# Side chain by side chain: a minibinder against a Kushneria fasciclin domain

Let's begin with an arginine. It sat in a loop of our target, a fasciclin domain-containing protein from Kushneria, and put a positive charge beside a patch of leucine, isoleucine and glutamine side chains. Facing it was an 82-residue minibinder. Nobody measured binding here; every structure and outcome came from computational prediction.

The target: MSMWSVRRHYCRGAWLFGLLLSMLMLLPGQAEAQSLLDAARADGHYHWFLRAVRETELEKALSQLSAVTLLAPTDAAFEAMDEEERSKLFSLRNRDRLLDVLNLHIIERDLSLNQALQIGMVGSRQGQALHFETRGDSVTVNGAKVDGAIAHTAQGRLYGLNQVLLPSL

The starting binder: DLKEKMEIIKKKLEKIAKKENLPEGLFKFTLKDKNGKEFTVFFFNDSKGSDVEFKKKDFEKFLNLKPEDLDKLELIEIEEVQ

Predicted starting complex, target first:
Amino acid sequence: MSMWSVRRHYCRGAWLFGLLLSMLMLLPGQAEAQSLLDAARADGHYHWFLRAVRETELEKALSQLSAVTLLAPTDAAFEAMDEEERSKLFSLRNRDRLLDVLNLHIIERDLSLNQALQIGMVGSRQGQALHFETRGDSVTVNGAKVDGAIAHTAQGRLYGLNQVLLPSL
Amino acid sequence: DLKEKMEIIKKKLEKIAKKENLPEGLFKFTLKDKNGKEFTVFFFNDSKGSDVEFKKKDFEKFLNLKPEDLDKLELIEIEEVQ
């Protein structure tokens, strides 16, 4: 007979309230990643990221994911790149490279920062690992500082980054 | 074979999750090997398909376990991660 215990840290007595609200919002496919991208548009600091998503035609693929965590570099993060390297990245000839970079910023799971930190190493859509660490009062992923959540929808979460993540060769 | 071991541990945790009627979410499973050493595996409980993840230290331990030893792992604790 196995000796084990179950510890569950469920939300307290708000369960029935949440169920009633969720029944009114059963609109499959309409609340997808486009809502997270709409949040990025409304924020106004993610023009480079949104351009990259548009030019790689990634928005449709994102909308089809059942769950997603987007790590969007800010405009400041893109502007901190060497200008020549940024220009090359956004060249039409390098669309496959741009898509590869974007996929490194996508996790095909809906993760809170606490969940990501507890796991520590999470796979990206690109395939390479994302290492989540605490540094002081901040969370980092592969050394980039993660800003607080920009949006949280039924599909997942959007976080800002202070650096563009690049795949290792 | 790593693929075989990953499938064994995933199926083991799926069976426990069903027996315990766990909701969808992320769960931290604490397991004990035959030597009494604990290690952790993270289990994504999802109706469309489950998955497992490890911290680097625990993955290294997992790699050293034989498939038959995986069936003998003792469940110590389950905790939902928010």

That arginine, target R109, formed salt bridges with binder D51 and E53. Nearby, binder F44 lay against target R109, L111 and I119, binder F42 against target Q118 and I119, and binder L26 against target Q115 and I119. In the binder's tail, V81 and Q82 made backbone hydrogen bonds to target Q115 and S112, respectively, while binder K48 rested on target S66.

Each mutant carried changes to the binder and was compared with the best design so far, which I'll call the reference.

## L22R

The short version for L22R: likely worse binding. Neither side chain at this loop position kept a steady hold on the target, so the contacts did not explain the loss. The starting design remained the reference.

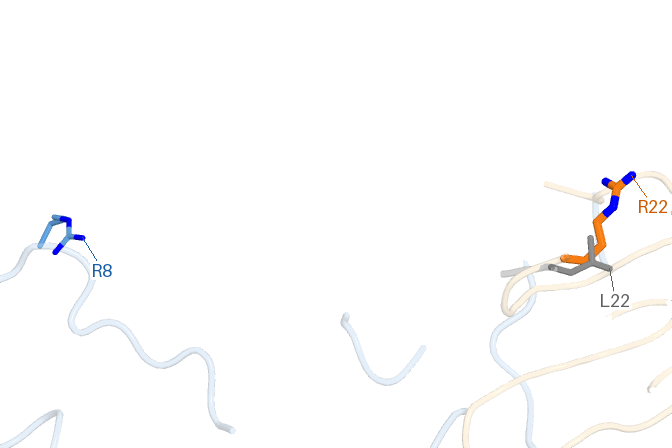
Binder L22R near target R8, with the old side chain gray, the new one orange and the target's residues blue. These views use one predicted model apiece and draw its polar contacts as dashes; the description keeps to bonds found in a majority of the models.

## F44M

Against the reference, F44M likely lost on binding. On the binder's second strand, methionine still met target R109 and L111 but no longer reached I119. The binder also shifted, and its E53 lost both the salt bridge and the packing with R109. Perhaps a flexible chain could not brace this patch as a flat ring had. F44 stayed.

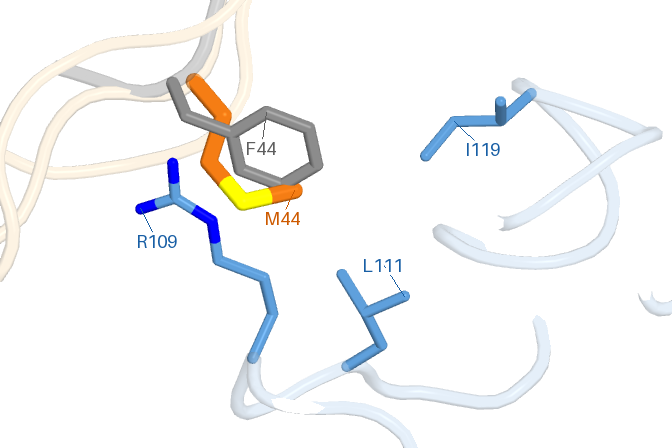
Binder F44M with target R109, L111 and I119.

## F42W

Checked in silico, F42W looked like a major downgrade. Phenylalanine, also on the second strand, had nestled against target Q118 and I119; with tryptophan, the binder could not be placed with confidence. My reading is that the larger ring did not fit. The change was dropped.

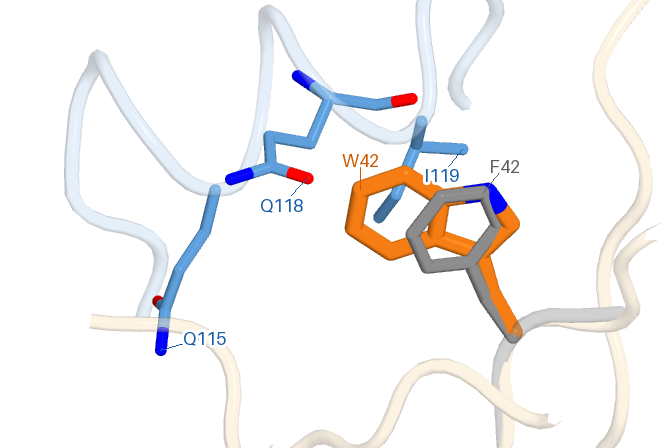
Binder F42W, laid onto the earlier design's pose, with target Q115, Q118 and I119.

## K55I+E79Y

Following K55I+E79Y, the complex showed severely impaired predicted binding. The binder's loop residue K55 had only grazed target Q118 and I119, and E79, on the fourth strand, had made no lasting contact. Yet the mutant had no reliable docking arrangement. Two charged side chains became uncharged at once, so neither change could take the blame alone, and neither was kept.

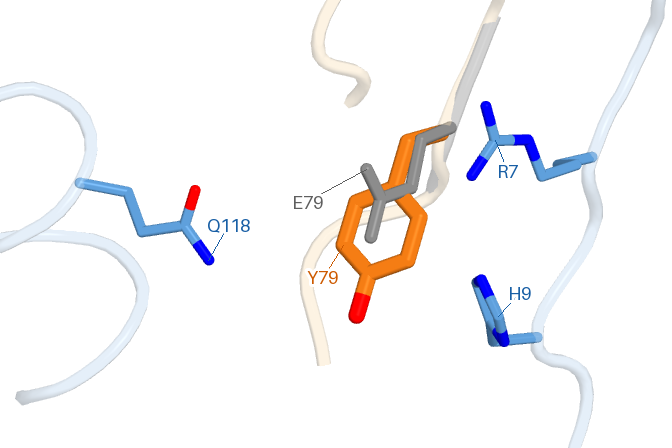
Binder E79Y, laid onto the earlier design's pose, with target R7, H9 and Q118.

## K55R

For K55R, the short version was likely better binding. Where lysine had merely brushed target Q118 and I119, arginine settled against I119. It kept the positive charge while adding reach and a flat end group, which plausibly gave the isoleucine more surface to lean on. This mutant became the reference.

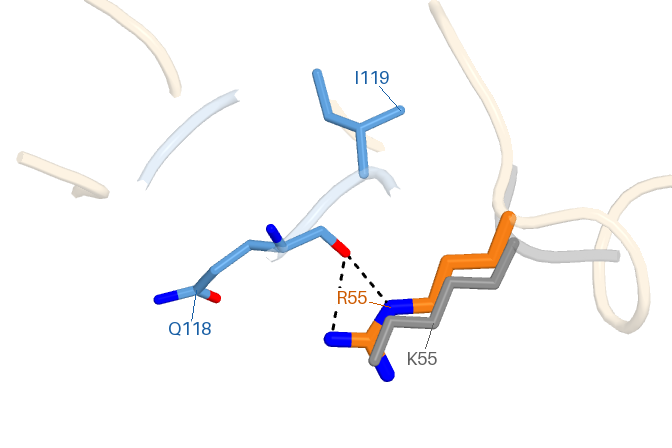
Binder K55R with target Q118 and I119.

## V81L

Set against that new reference, V81L likely lost on binding. Valine in the binder's tail had pressed against target Q115 and Q118. Leucine kept the backbone hydrogen bond to Q115 but packed only against Q118; the binder moved, and its R55 came off target I119. The longer side chain may have displaced a snug fit, so small a change being felt well beyond the tail. V81 was retained.

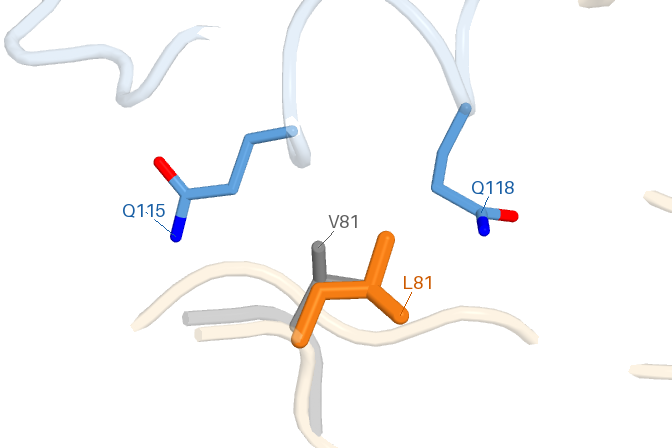
Binder V81L with target Q115 and Q118, the old binder laid onto the new pose.

## L26D

In silico, L26D looked like a steep downgrade. In the reference, this first-strand leucine leaned on target Q115; with aspartate, no trustworthy pose emerged. Burying a charge means stripping away its water, and that cost probably went unpaid beside this partly hydrophobic patch. The reference stood.

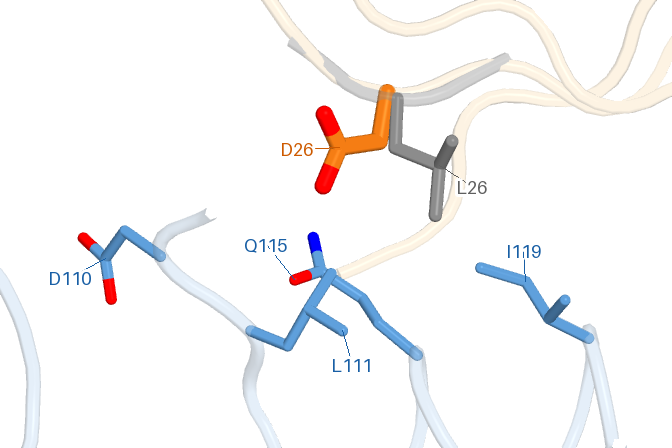
Binder L26D, laid onto the earlier design's pose, with target D110, L111, Q115 and I119.

## K28R

Following K28R, predicted binding was essentially unchanged. Lysine on the first strand had hardly reached target Q118, whereas arginine hydrogen-bonded to it. Why no gain? One possibility is that the new bond simply replaced bonds to water. The change was not carried forward.

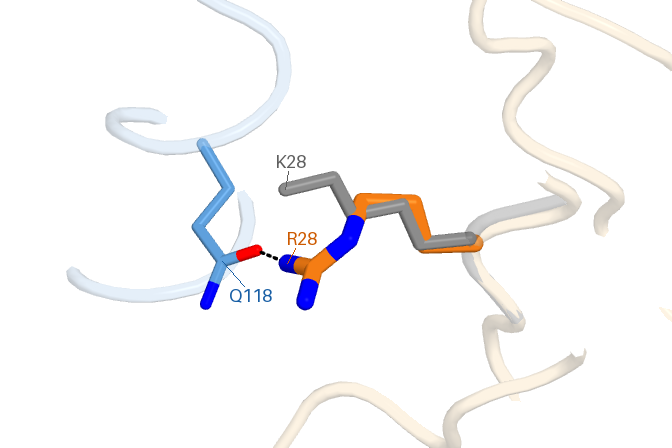
Binder K28R with target Q118.

## L26M

The short version for L26M: likely better binding. Methionine kept leucine's contact with target Q115 and also reached I119, although binder F44 gave up its own contact with that isoleucine. Unlike aspartate, methionine preserved the position's hydrophobic character, and its unbranched chain may have followed the target helix better than leucine did. L26M joined K55R in the reference.

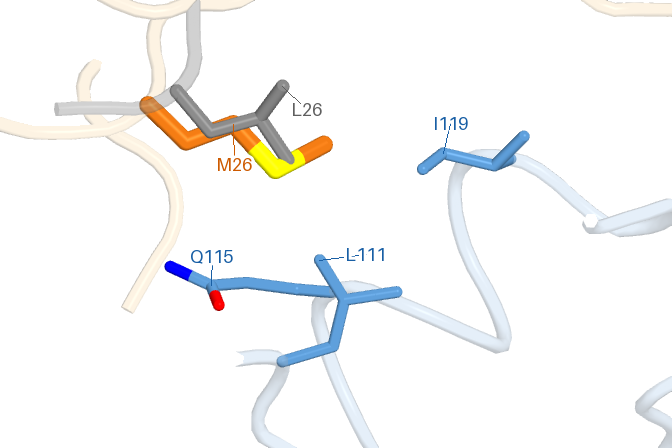
Binder L26M with target L111, Q115 and I119.

## F44W

Against the updated reference, F44W likely lost on binding. Tryptophan held on to target R109 and L111 and even recovered I119, so the contacts alone did not account for the result. Taken with the methionine mutant, it suggested that phenylalanine's particular size and shape mattered more than simply reaching I119. The reference kept F44.

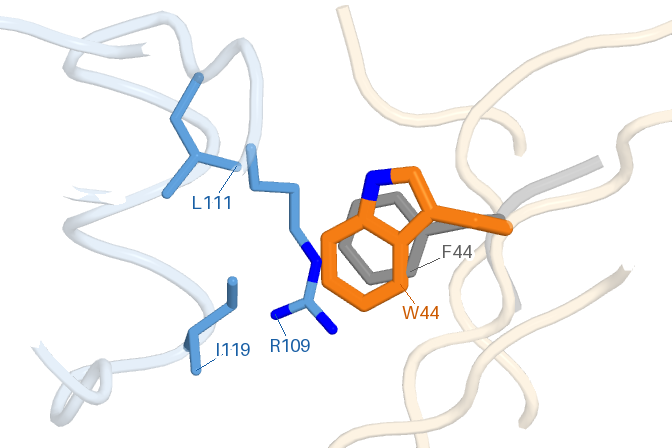
Binder F44W with target R109, L111 and I119.

## F44V+R55Q

Checked computationally, F44V+R55Q looked like a large downgrade. Valine still touched target R109 but lost L111. Glutamine traded arginine's packing against target I119 for a hydrogen bond to the backbone of Q118, and binder E53 gained packing against R109. Less cover for the target's leucine and isoleucine was a plausible cause, though the two changes' shares could not be separated. Both were discarded.

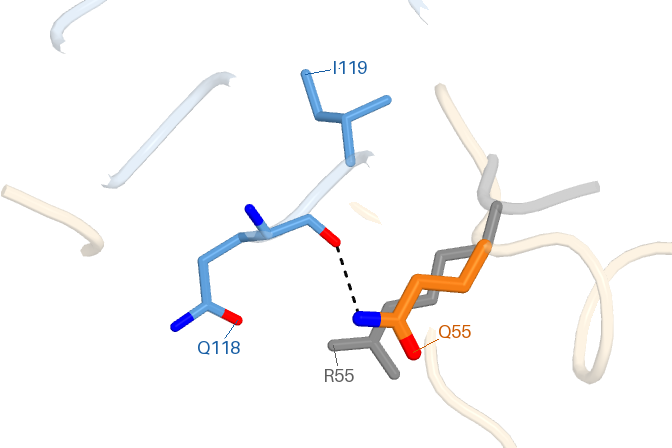
Binder R55Q with target Q118 and I119.

## I78Y+Q82N

After I78Y+Q82N, the complex showed about the same modelled binding. Position 78, on the fourth strand, had no persistent target contact with either side chain. At the binder's tip, asparagine made the same backbone hydrogen bond to target S112 as glutamine had. Neither change was adopted.

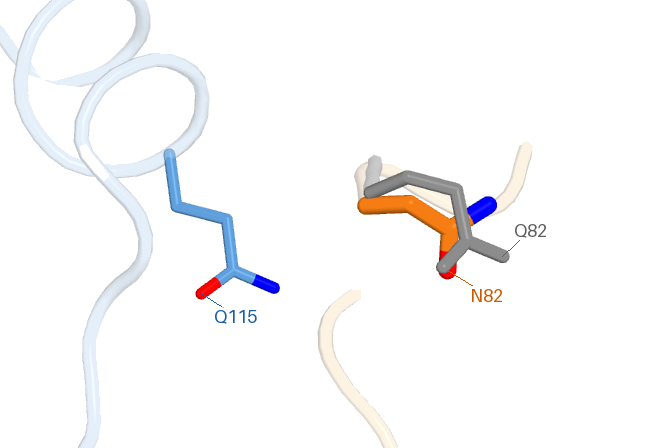
Binder Q82N, from the double mutant, with target Q115.

## Q82N

For Q82N alone, the short version was likely no change. The binder shifted, and the residue's backbone hydrogen bonding took in target N114 as well as S112. Because these bonds ran through the backbone, the length of the amide side chain may have mattered little. Q82 remained.

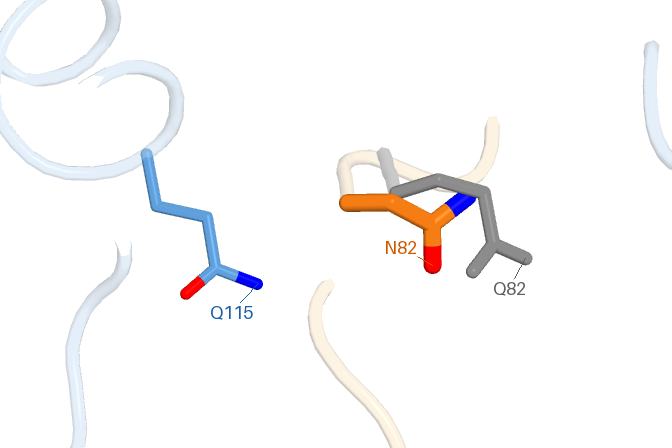
Binder Q82N with target Q115, the old binder laid onto the new pose.

## K28F+F54V

Against the reference, K28F+F54V likely lost heavily on binding. Binder K28 had only skimmed target Q118, as loop residue F54 had target I119, yet the mutant could not be docked convincingly. Such faint contacts explained little. Shrinking F54 might have disturbed the binder's own fold, or a ring at position 28 might have crowded the interface, but neither change was tried alone. The pair was set aside.

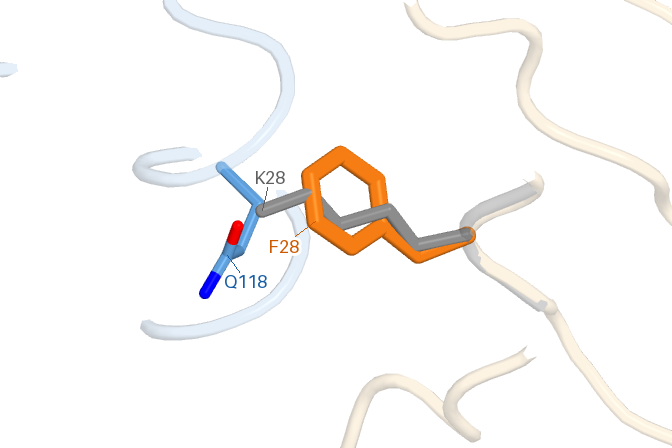
Binder K28F, laid onto the earlier design's pose, with target Q118.

## T40I+E53D

Checked in silico, T40I+E53D looked like an upgrade. By this point binder E53, on the third strand, was resting against target I119 rather than pairing with R109. The shorter aspartate packed against R109 and restored the salt bridge, perhaps by holding its charge in a better place. Position 40, on the second strand, made no steady target contact before or after, but isoleucine generally suits strands and could have helped indirectly. The credit therefore went to the pair, and both entered the reference.

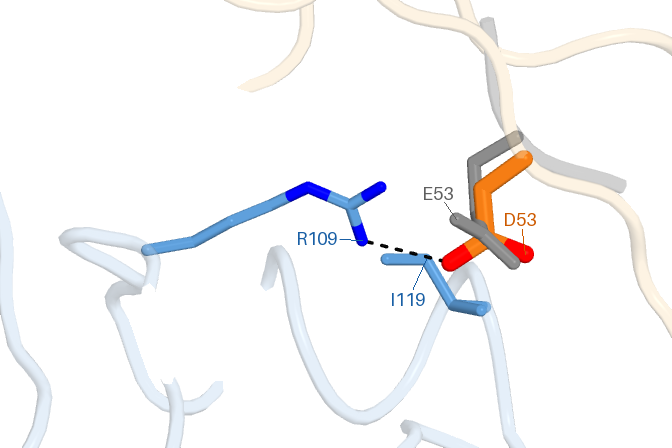
Binder E53D with target R109 and I119.

## Q82N on the T40I+E53D background

Following Q82N in this new setting, predicted binding was again about level. The backbone hydrogen bond to target S112 persisted, consistent with a tip that accepted either amide. The reference kept glutamine.

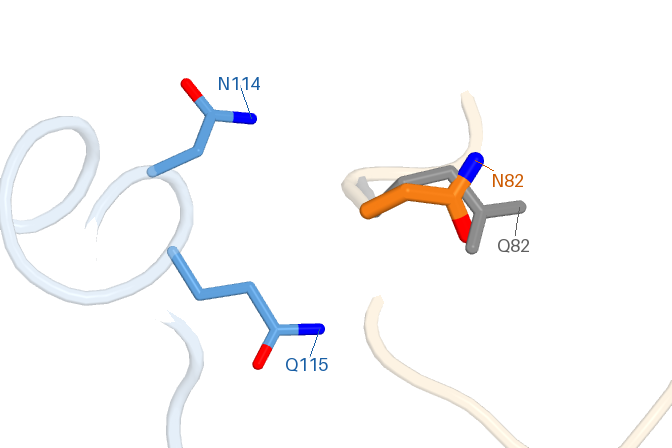
Binder Q82N with target N114 and Q115.

## K19E

The short version for K19E: likely no change. This reversed a charge on the binder's first helix, but neither residue steadily engaged the target, which was presumably why it mattered so little. It was left out.

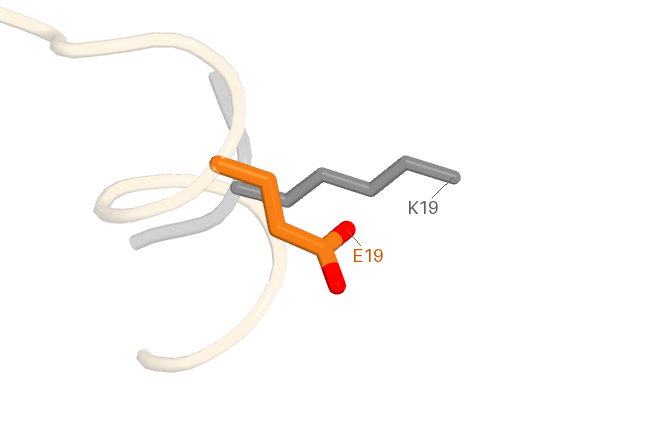
Binder K19E, with no target residue close enough to be drawn.

## F43L

Against the reference, F43L likely tied on binding. Neither residue held a target contact, although neighbouring binder F44 regained target I119. Side chains alternate faces along a strand, so position 43 probably pointed away from the surface presented by F42 and F44. The reference was unchanged.

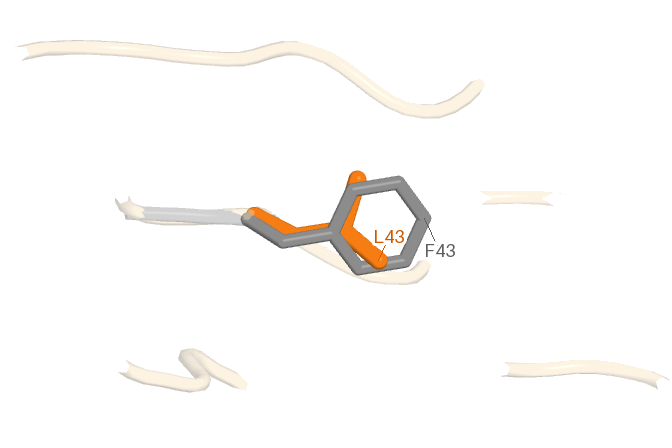
Binder F43L, the old binder laid onto the new pose, with no target residue close enough to be drawn.

## L26M+T40I+E53D+K55R

So where did we land? The best design carried L26M+T40I+E53D+K55R. Its predicted binding was far better than the starting design's, and its interface was modelled with confidence.

The final binder: DLKEKMEIIKKKLEKIAKKENLPEGMFKFTLKDKNGKEFIVFFFNDSKGSDVDFRKKDFEKFLNLKPEDLDKLELIEIEEVQ

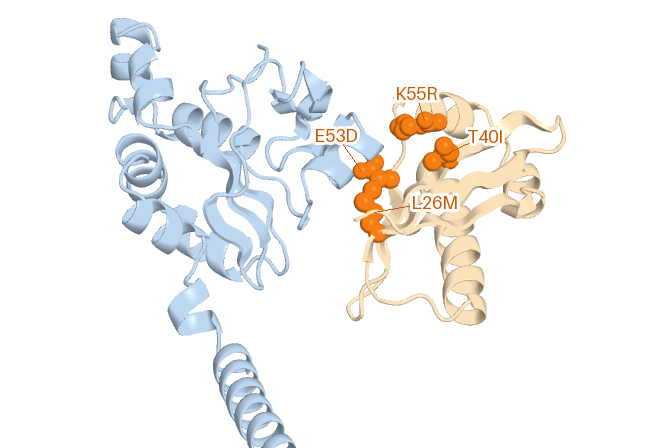
The whole final complex, target pale blue and binder pale orange, with side chains that differ from the start as orange spheres.

What, then, did this target want? The predictions favored a closely fitted hydrophobic surface: binder M26 against target Q115 and I119, F42 against Q118 and I119, and F44 against R109 and L111. Beside it, they favored acidic partners for target R109, supplied by binder D51 and D53, the latter tested only alongside I40. In the tail, they preferred compact valine at 81, with its backbone bond to target Q115, and accepted glutamine or asparagine at 82 for the bond to S112. Arginine was the preferred residue at binder position 55, although its packing against I119 was no longer among the final design's steady contacts.

As for what to avoid, the predictions went against tryptophan at 42 or 44, methionine at 44, leucine at 81 and aspartate at 26, and extra hydrogen bonds from positions 28 and 82 brought no clear gain. What they favored was nonpolar side chains sized to the surface around target L111 and I119, with negative charge within reach of that arginine.